The target is the bacterial regulatory protein ArsR.

Target sequence: MQNPAPENLDLILAALGDPARRRAVEFLKDGPRRAGEIAEAAGMSGPAMSRHLRVLRKTRLITEERVEEDARIKLYRLERAPFEALSGWLEEVSAFWGDSLQALKAHAESVVREEKGAGKSPPVRAARRSGP

Starting nanobody, numbered sequentially along the chain: QVQLQESGGGLVQAGGSLRLSCAASGSISSFLAMDWDRQAPGKQRELVATITSDGSTNYADSVKGRFTISRDNAKNTVYLQMNSLKPEDTAVYYCNALDQSSGLDEFEYWGQGTQVTVSS

Predicted starting complex, target first:
């Protein structure tokens, strides 16, 4: 509970609030794509999709990379860390929902998995970090 | 609603420096992101630098190490410090702010642009 999340959930949720951006993310989950490929798959014009890709880039859900063989070609790739942060937050919220037996069972199983995977120390860092 | 006004552009020799300013007519502290884009003649507008609400920054590869974006919330102003300017940096530079109220519609605000010309 004392480890601050490195990702800004407000930025992540704002970026994913638009259906077109969620659709773009879905196409990118299988690997890097050009803007035109994403636009075509989403049924959008190139300019409209370029606007959405810019928001995803500004909020750090994707990065732009260039093809090693031809630097004129830009590819967009998902960043893993924001989605891991979102997934972790959703699991935390879900674990504390209501009195459902399945919610209680899932939480108990999650704790067991964490204990089995707890061979790694958290990053041991600057003892007096400022901020968040 | 929110108006953005760029200033600080002009003519400069290669290797020189300029500092662009983007003054907002309202508070900038709630914006999701503010950025600088540029558009050279005959080219598509490109993202140059971004500063997010948490203070993190990101840059296009072509400007990393030479340009610095910063913000002053008290003055409602975002800056772009441009050092080691090259003729390839010649463009109209635009300020942009992204606001997303309540997770519903998002609003982008654009300035009118300021010309930067780098002569050899």
């Amino acid at each position: 509970m004392q480890n601050p999340a490195p990702e800004n959930l407000d930025l992540i949720l704002a970026a994913l609030g638009d259906p077109a951006r969620r659709r773009a993310v879905e196409f990118l989950k299988d690997g890097p794509r050009r803007a035109g490929e994403i636009a075509e798959a989403a049924g959008m014009s190139g300019p409209a999709m370029s606007r959405h890709l810019r928001v995803l880039r500004k909020t750090r859900l994707i990065t732009e990379e260039r093809v090693e063989e031809d630097a004129r070609i830009k590819l967009y790739r998902l960043e893993r860390a924001p989605f891991e942060a979102l997934s972790g937050w959703l699991e935390e919220v879900s674990a504390f929902w209501g009195d459902s037996l399945q919610a209680l069972k899932a939480h108990a199983e999650s704790v067991v998995r964490e204990e089995k995977g707890a061979g790694k120390s958290p990053p041991v860092r600057a003892a007096r970090r400022s901020g968040p | 609603q929110v108006q953005l006004q760029e200033s600080g552009g002009g003519l400069v020799q290669a290797g020189g420096s300029l500092r662009l300013s983007c003054a907002a007519s309202g508070s900038i502290s709630s914006f999701l992101a503010m950025d600088w884009d540029r558009q050279a003649p005959g080219k598509q507008r490109e993202l140059v630098a971004t500063i997010t609400s948490d203070g993190s920054t990101n840059y296009a590869d072509s400007v990393k190490g030479r340009f610095t974006i910063s913000r002053d919330n008290a003055k409602n102003t975002v800056y772009l410090q441009m050092n080691s300017l090259k003729p390839e940096d010649t463009a109209v530079y635009y300020c942009n702010a992204l606001d997303q109220s309540s997770g519903l519609d998002e609003f982008e605000y654009w300035g009118q642009g300021t010309q930067v010309t780098v002569s050899s």

All structures and outcomes here are model predictions, and experiments might show something different.

## Design 1: Q100I

Problem: The starting nanobody has no reliable placement on ArsR, so Gln100 in its CDR3 has no known partner. What does Q100I do?

Solution: Predicted affinity rises, and this becomes the running best. Ile100 rests against the target's Ala14, in a helix. A nonpolar side chain probably suits that small hydrophobic surface better than an amide that prefers water.

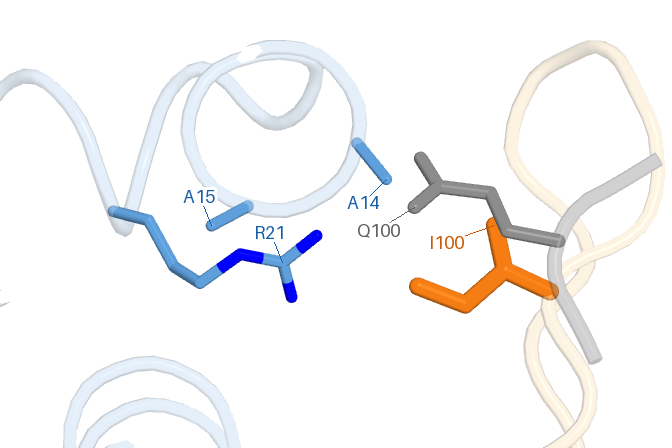
Q100I near the target's Ala14, Ala15 and Arg21, with the old side chain gray, the new one orange and target residues blue. Each close-up shows one of several predicted models, with close polar atoms joined by dashes; the text goes by what most predictions agree on, which may be fewer bonds.

## Design 2: L32N

Problem: Leu32 in CDR1 touches the target's Leu11. How does the polar substitution L32N fare?

Solution: Predicted affinity is about the same, and the running best stays. Asn32 still touches Leu11. Elsewhere, the binder's Glu46 gains a salt bridge to the target's Arg66, and binder residues Ser56 and Thr57 reach the target's Arg60. These additions may offset a poorer hydrophobic match.

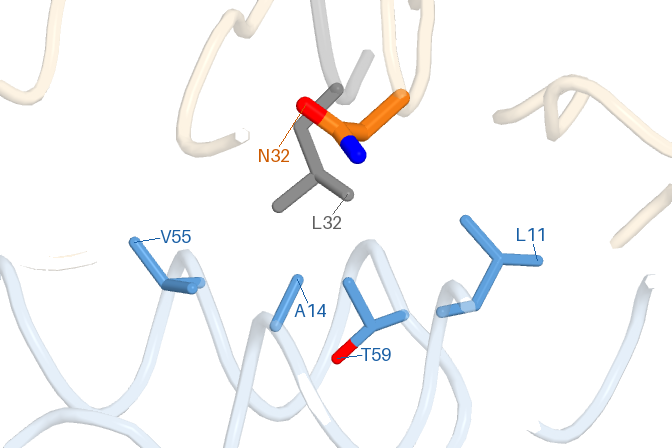
L32N with the target's Leu11, Ala14, Val55 and Thr59.

## Design 3: D54Y

Problem: Asp54 in CDR2 lies against the target's Glu7, one acid beside another. What follows from D54Y?

Solution: Predicted affinity falls, and the mutation is dropped. The binder can no longer be placed with confidence. The ring may be too bulky here, though there are no dependable contacts to confirm it.

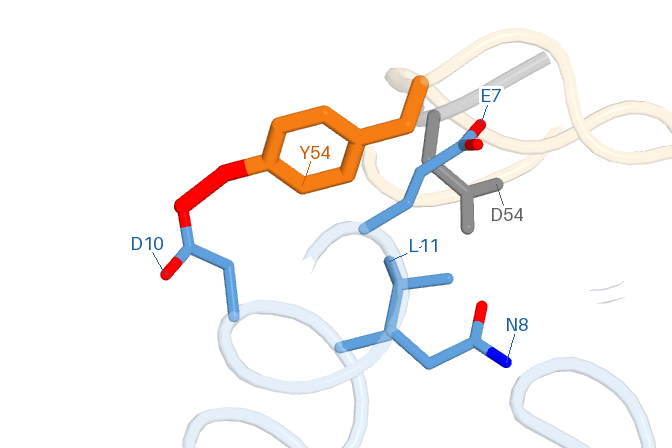
D54Y with the target's Glu7, Asn8, Asp10 and Leu11.

## Design 4: T52W

Problem: Thr52, also in CDR2, contacts the target's Leu11. What happens when T52W puts a much larger side chain there?

Solution: The result is a rise in predicted affinity, and T52W joins Q100I in the running best. The binder shifts, with Trp52 hydrogen bonding to the backbone of the target's Lys58 and lying against its Arg60. The binder's Leu32 now reaches Lys58, while its Asp35 and Glu46 gain salt bridges to the target's Arg57 and Arg66, respectively. Tryptophan offers both a hydrogen bond donor and a broad face for arginine, which plausibly anchors the new arrangement.

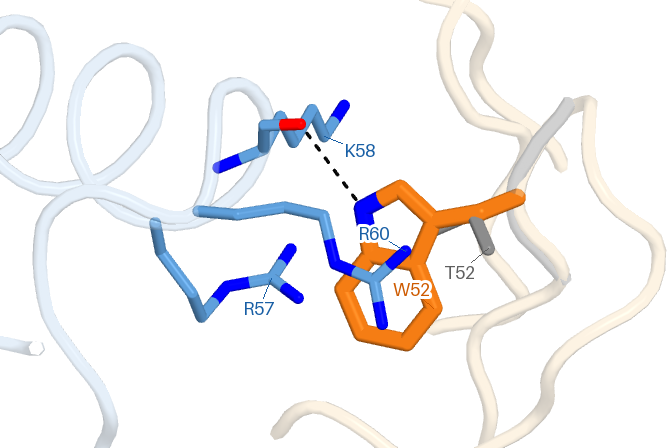
T52W with the target's Arg57, Lys58 and Arg60, the old binder laid onto the new pose.

## Design 5: D54W and L98S

Problem: The binder's Asp54 now forms a salt bridge with the target's Arg60, and Leu98 in CDR3 leans on the target's Lys58. What do D54W and L98S do together?

Solution: Predicted affinity falls sharply, no credible binding arrangement remains, and neither mutation is kept. One removes a charge partner for Arg60 and the other removes nonpolar cover for Lys58. Either could be responsible.

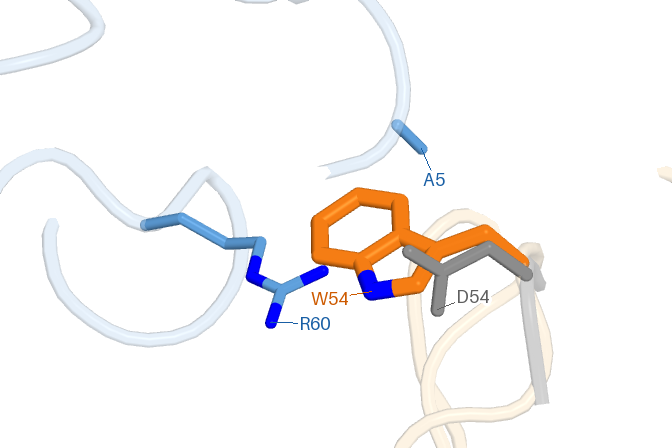
D54W with the target's Ala5 and Arg60, the variant laid onto the earlier pose.

## Design 6: S56T

Problem: Ser56 in CDR2 hydrogen bonds to the target's Arg60. Does the extra methyl group of S56T matter?

Solution: Predicted affinity hardly moves, so the running best retains serine. Thr56 keeps the hydrogen bond and adds some packing against Arg60. The shared hydroxyl probably does most of the work.

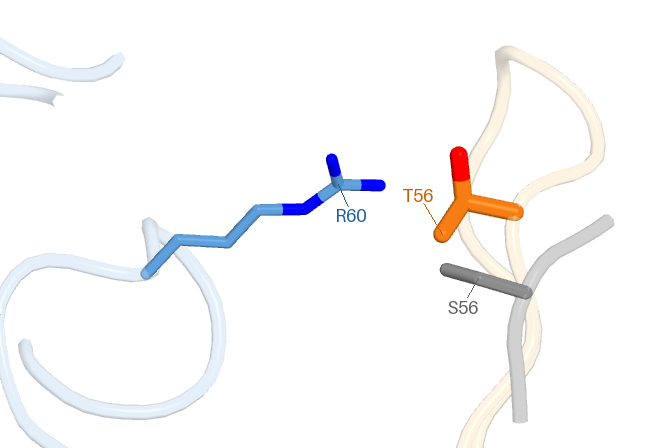
S56T beside the target's Arg60.

## Design 7: W52E

Problem: The binder's Trp52 bonds to the backbone of the target's Lys58 and lies along Arg60. How does W52E, an acid among these basic residues, compare?

Solution: It brings a steep fall in predicted affinity and leaves the binder's position uncertain, so Trp52 stays. Glutamate has neither the ring surface nor the side-chain donor, and opposite charge apparently cannot replace them.

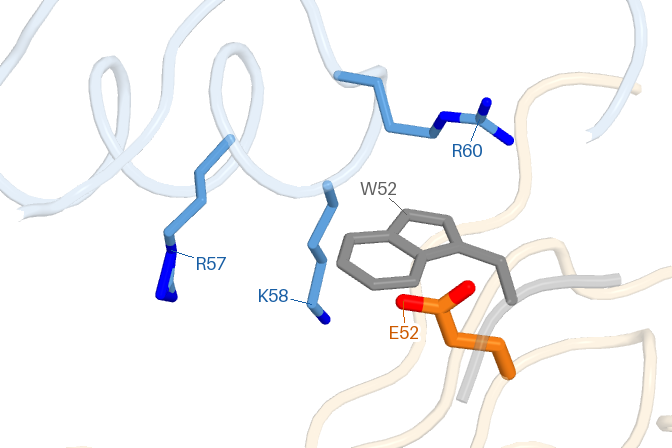
W52E with the target's Arg57, Lys58 and Arg60.

## Design 8: D35N

Problem: Asp35 in CDR1 forms salt bridges with the target's Arg54, Arg57 and Lys58. What is the effect of D35N, which keeps the shape and removes the charge?

Solution: Predicted affinity falls a long way, with no trustworthy docking, and the mutation is discarded. Because the two side chains are so close in size, the likely cause is the loss of a negative charge facing this basic helix.

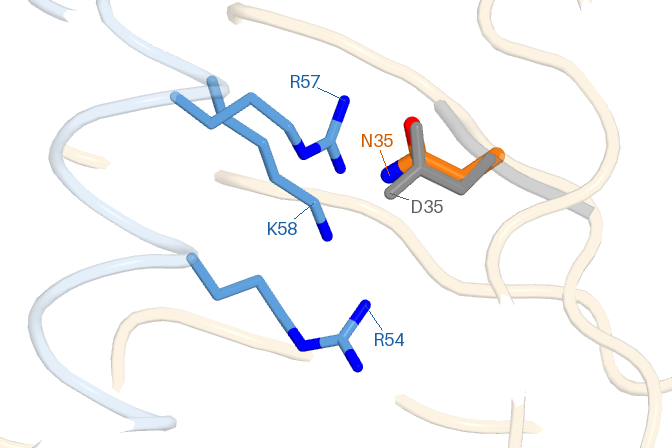
D35N with the target's Arg54, Arg57 and Lys58, the variant laid onto the earlier pose.

## Design 9: S56T and L104G

Problem: The binder's Ser56 hydrogen bonds to the target's Arg60, while Leu104 in CDR3 has no lasting contact with ArsR. What comes of pairing S56T with L104G?

Solution: Predicted affinity rises, and both mutations enter the running best. Thr56 again bonds to Arg60 and rests against it, and Gly104 makes no consistent contact. Since S56T alone was neutral, the gain points to L104G, by itself or in combination. The contacts do not explain it, but glycine may let the loop bend more favorably.

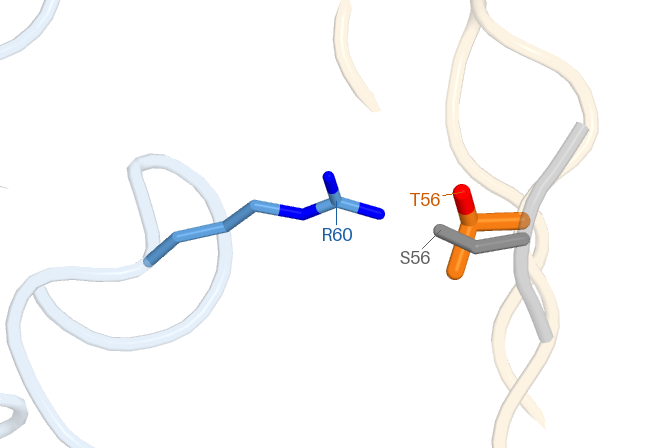
S56T, one of the two mutations, beside the target's Arg60.

## Design 10: D99R and S102E

Problem: Neither Asp99 nor Ser102 in CDR3 touches the target consistently. What happens with D99R and S102E?

Solution: A large fall in predicted affinity rules out the pair. The binder sits differently, yet neither new residue finds a stable partner. Altered charges might reshape the loop, but the contacts offer no explanation, and the two mutations cannot be separated.

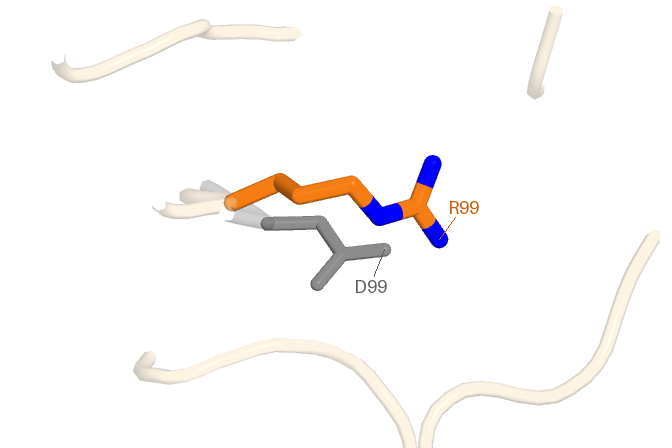
D99R with the old binder laid onto the new pose and no target residue close enough to draw.

## Design 11: L32F

Problem: The binder's Leu32 now nestles among the target's Leu11, Lys58 and Thr59. How does the larger hydrophobic side chain of L32F do?

Solution: Predicted affinity falls markedly, and leucine is retained. Phe32 touches the same residues, so the contacts alone do not account for the loss. A rigid ring may fit the space poorly, whereas asparagine, closer to leucine in size, was tolerated in the earlier pose.

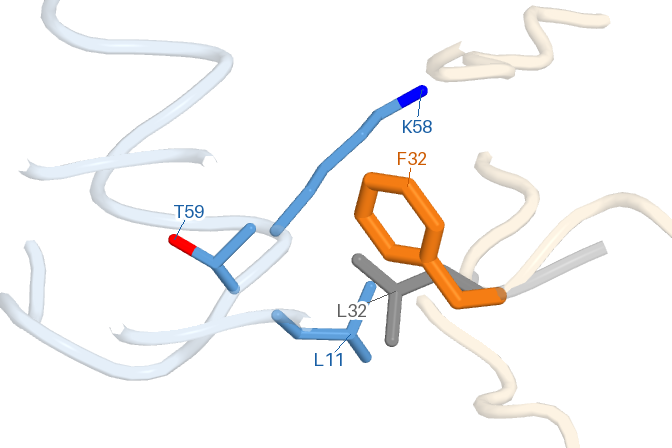
L32F with the target's Leu11, Lys58 and Thr59.

## Design 12: A33P

Problem: Ala33 in CDR1 sits against the target's Lys58. What does A33P change?

Solution: Predicted affinity falls heavily, and the running best stands. Pro33 still touches Lys58, and the binder's Asp35 gains packing there. However, its Leu32 loses the target's Lys58 and Thr59, and its Glu106 loses Val55. Proline's constrained backbone probably displaces neighboring residues.

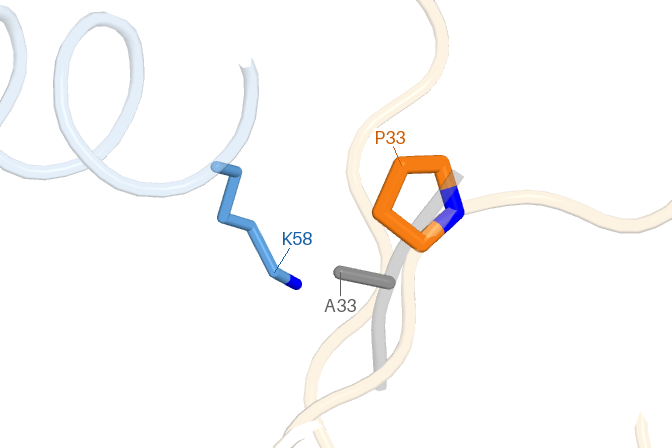
A33P beside the target's Lys58.

## Design 13: F31M and N58S

Problem: The binder's Phe31 in CDR1 and Asn58 in CDR2 both lack a regular partner on ArsR. What is the effect of F31M with N58S?

Solution: Predicted affinity is essentially unchanged, and the pair is not carried forward. Neither new side chain engages the target steadily, which may explain the tolerance. The binder's Glu108 gains packing against the target's Arg54, while the salt bridge from its Glu46 to Arg66 is lost.

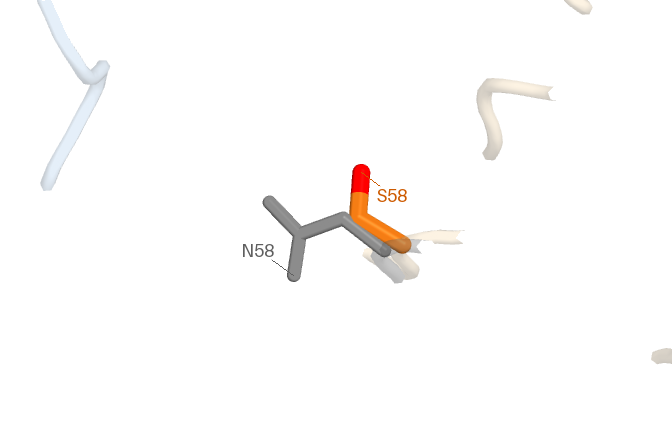
N58S, with no target residue close enough to draw.

## Design 14: F107T

Problem: Phe107 in CDR3 has no persistent contact with the target. How does F107T turn out?

Solution: Predicted affinity falls far below that of the running best, which keeps Phe107. The binder adopts another pose, in which Thr107 touches the target's Arg72. Phenylalanine may support the loop from within, holding the neighboring Glu106 and Glu108 in place.

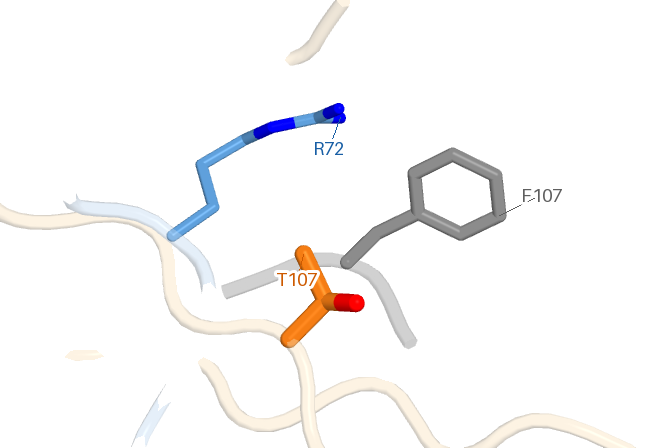
F107T with the target's Arg72, the old binder laid onto the new pose.

## Design 15: A33S

Problem: The binder's Ala33 meets the target's Lys58 with just a methyl group. What does adding a hydroxyl through A33S do?

Solution: Predicted affinity falls steeply, the placement becomes unreliable, and alanine stays. Together with the proline result, this suggests a tight site that needs a small, nonpolar side chain on an undistorted backbone.

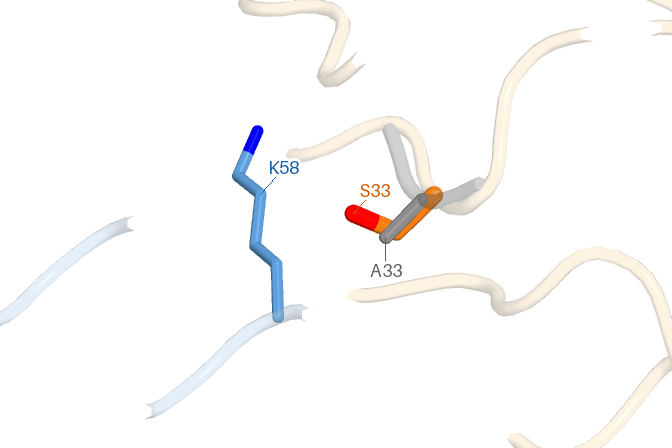
A33S with the target's Lys58, the variant laid onto the earlier pose.

## Design 16: A33S and W52E

Problem: The binder's Ala33 and Trp52 both contact the target's Lys58, and Trp52 also covers Arg60. How do A33S and W52E behave in combination?

Solution: Again there is a large fall in predicted affinity, without a well-defined complex, and neither mutation is kept. Each was damaging alone, and nothing suggests that one compensates for the other.

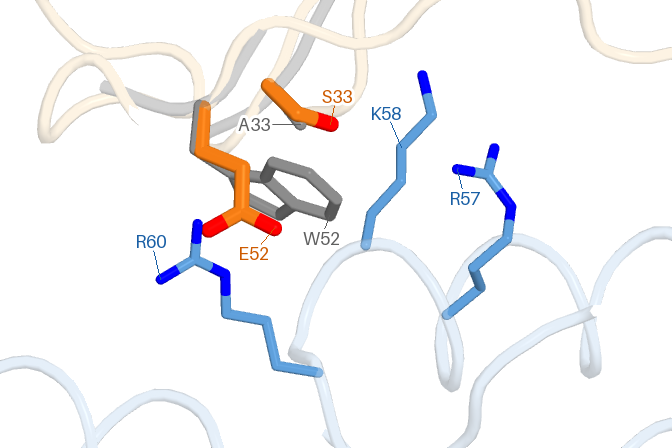
W52E and A33S with the target's Arg57, Lys58 and Arg60, the variant laid onto the earlier pose.

## Design 17: L32R and A33S

Problem: The binder's Leu32 touches the target's Leu11, Lys58 and Thr59, and Ala33 also touches Lys58. What results from L32R with A33S?

Solution: Predicted affinity falls greatly, no convincing pose emerges, and the running best is unchanged. Arginine could be repelled by Lys58, but A33S alone gives a similar outcome, so the effect of L32R is unknown.

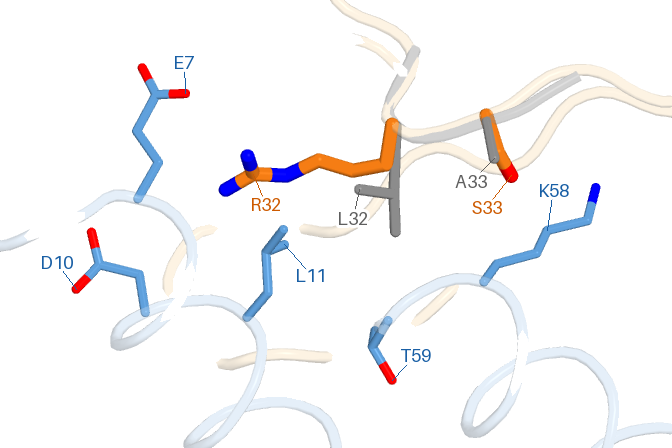
L32R and A33S with the target's Glu7, Asp10, Leu11, Lys58 and Thr59, the variant laid onto the earlier pose.

## What ArsR wants from a binder

The best overall is design 9, carrying T52W, S56T, Q100I and L104G. Its predicted affinity is far above that of the start, and its interface is modelled with moderate confidence.

Final sequence: QVQLQESGGGLVQAGGSLRLSCAASGSISSFLAMDWDRQAPGKQRELVATIWSDGTTNYADSVKGRFTISRDNAKNTVYLQMNSLKPEDTAVYYCNALDISSGGDEFEYWGQGTQVTVSS

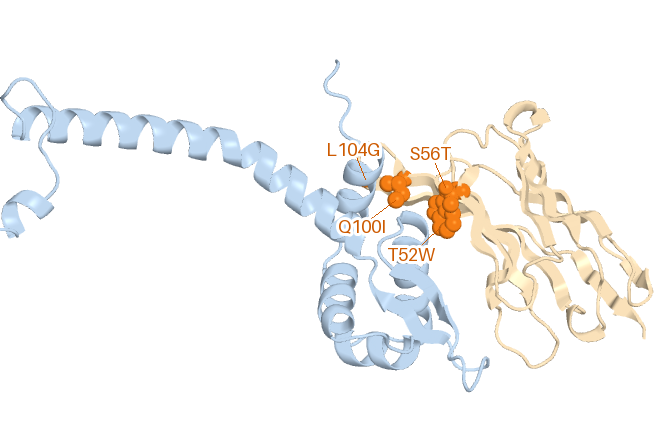
The final complex, with the target pale blue, the binder pale orange and side chains that differ from the start as orange spheres.

The predictions favor well-placed acids against a basic surface. The binder's Asp35 pairs with the target's Arg57 and Lys58, and its charge appears essential. Glu106 pairs with Arg21 and Arg51, Glu108 with Arg51 and Arg54, and Glu46 with Arg66, although none of these binder glutamates was mutated. Around the target's Arg60, the favored set is tryptophan at binder position 52, aspartate at 54, and serine or threonine at 56.

The modelled interface also relies on snug nonpolar contacts. The binder's Leu32, Ala33 and Leu98 surround the target's Lys58, while Leu32 and Ile100 cover its Leu11. Away from the contacts, the predictions favor keeping Phe107 and using Gly104, at least alongside Thr56.

They argue against aromatic rings at binder positions 32 and 54, proline or serine at 33, a neutral amide at 35, glutamate at 52, and the pairing of D99R with S102E.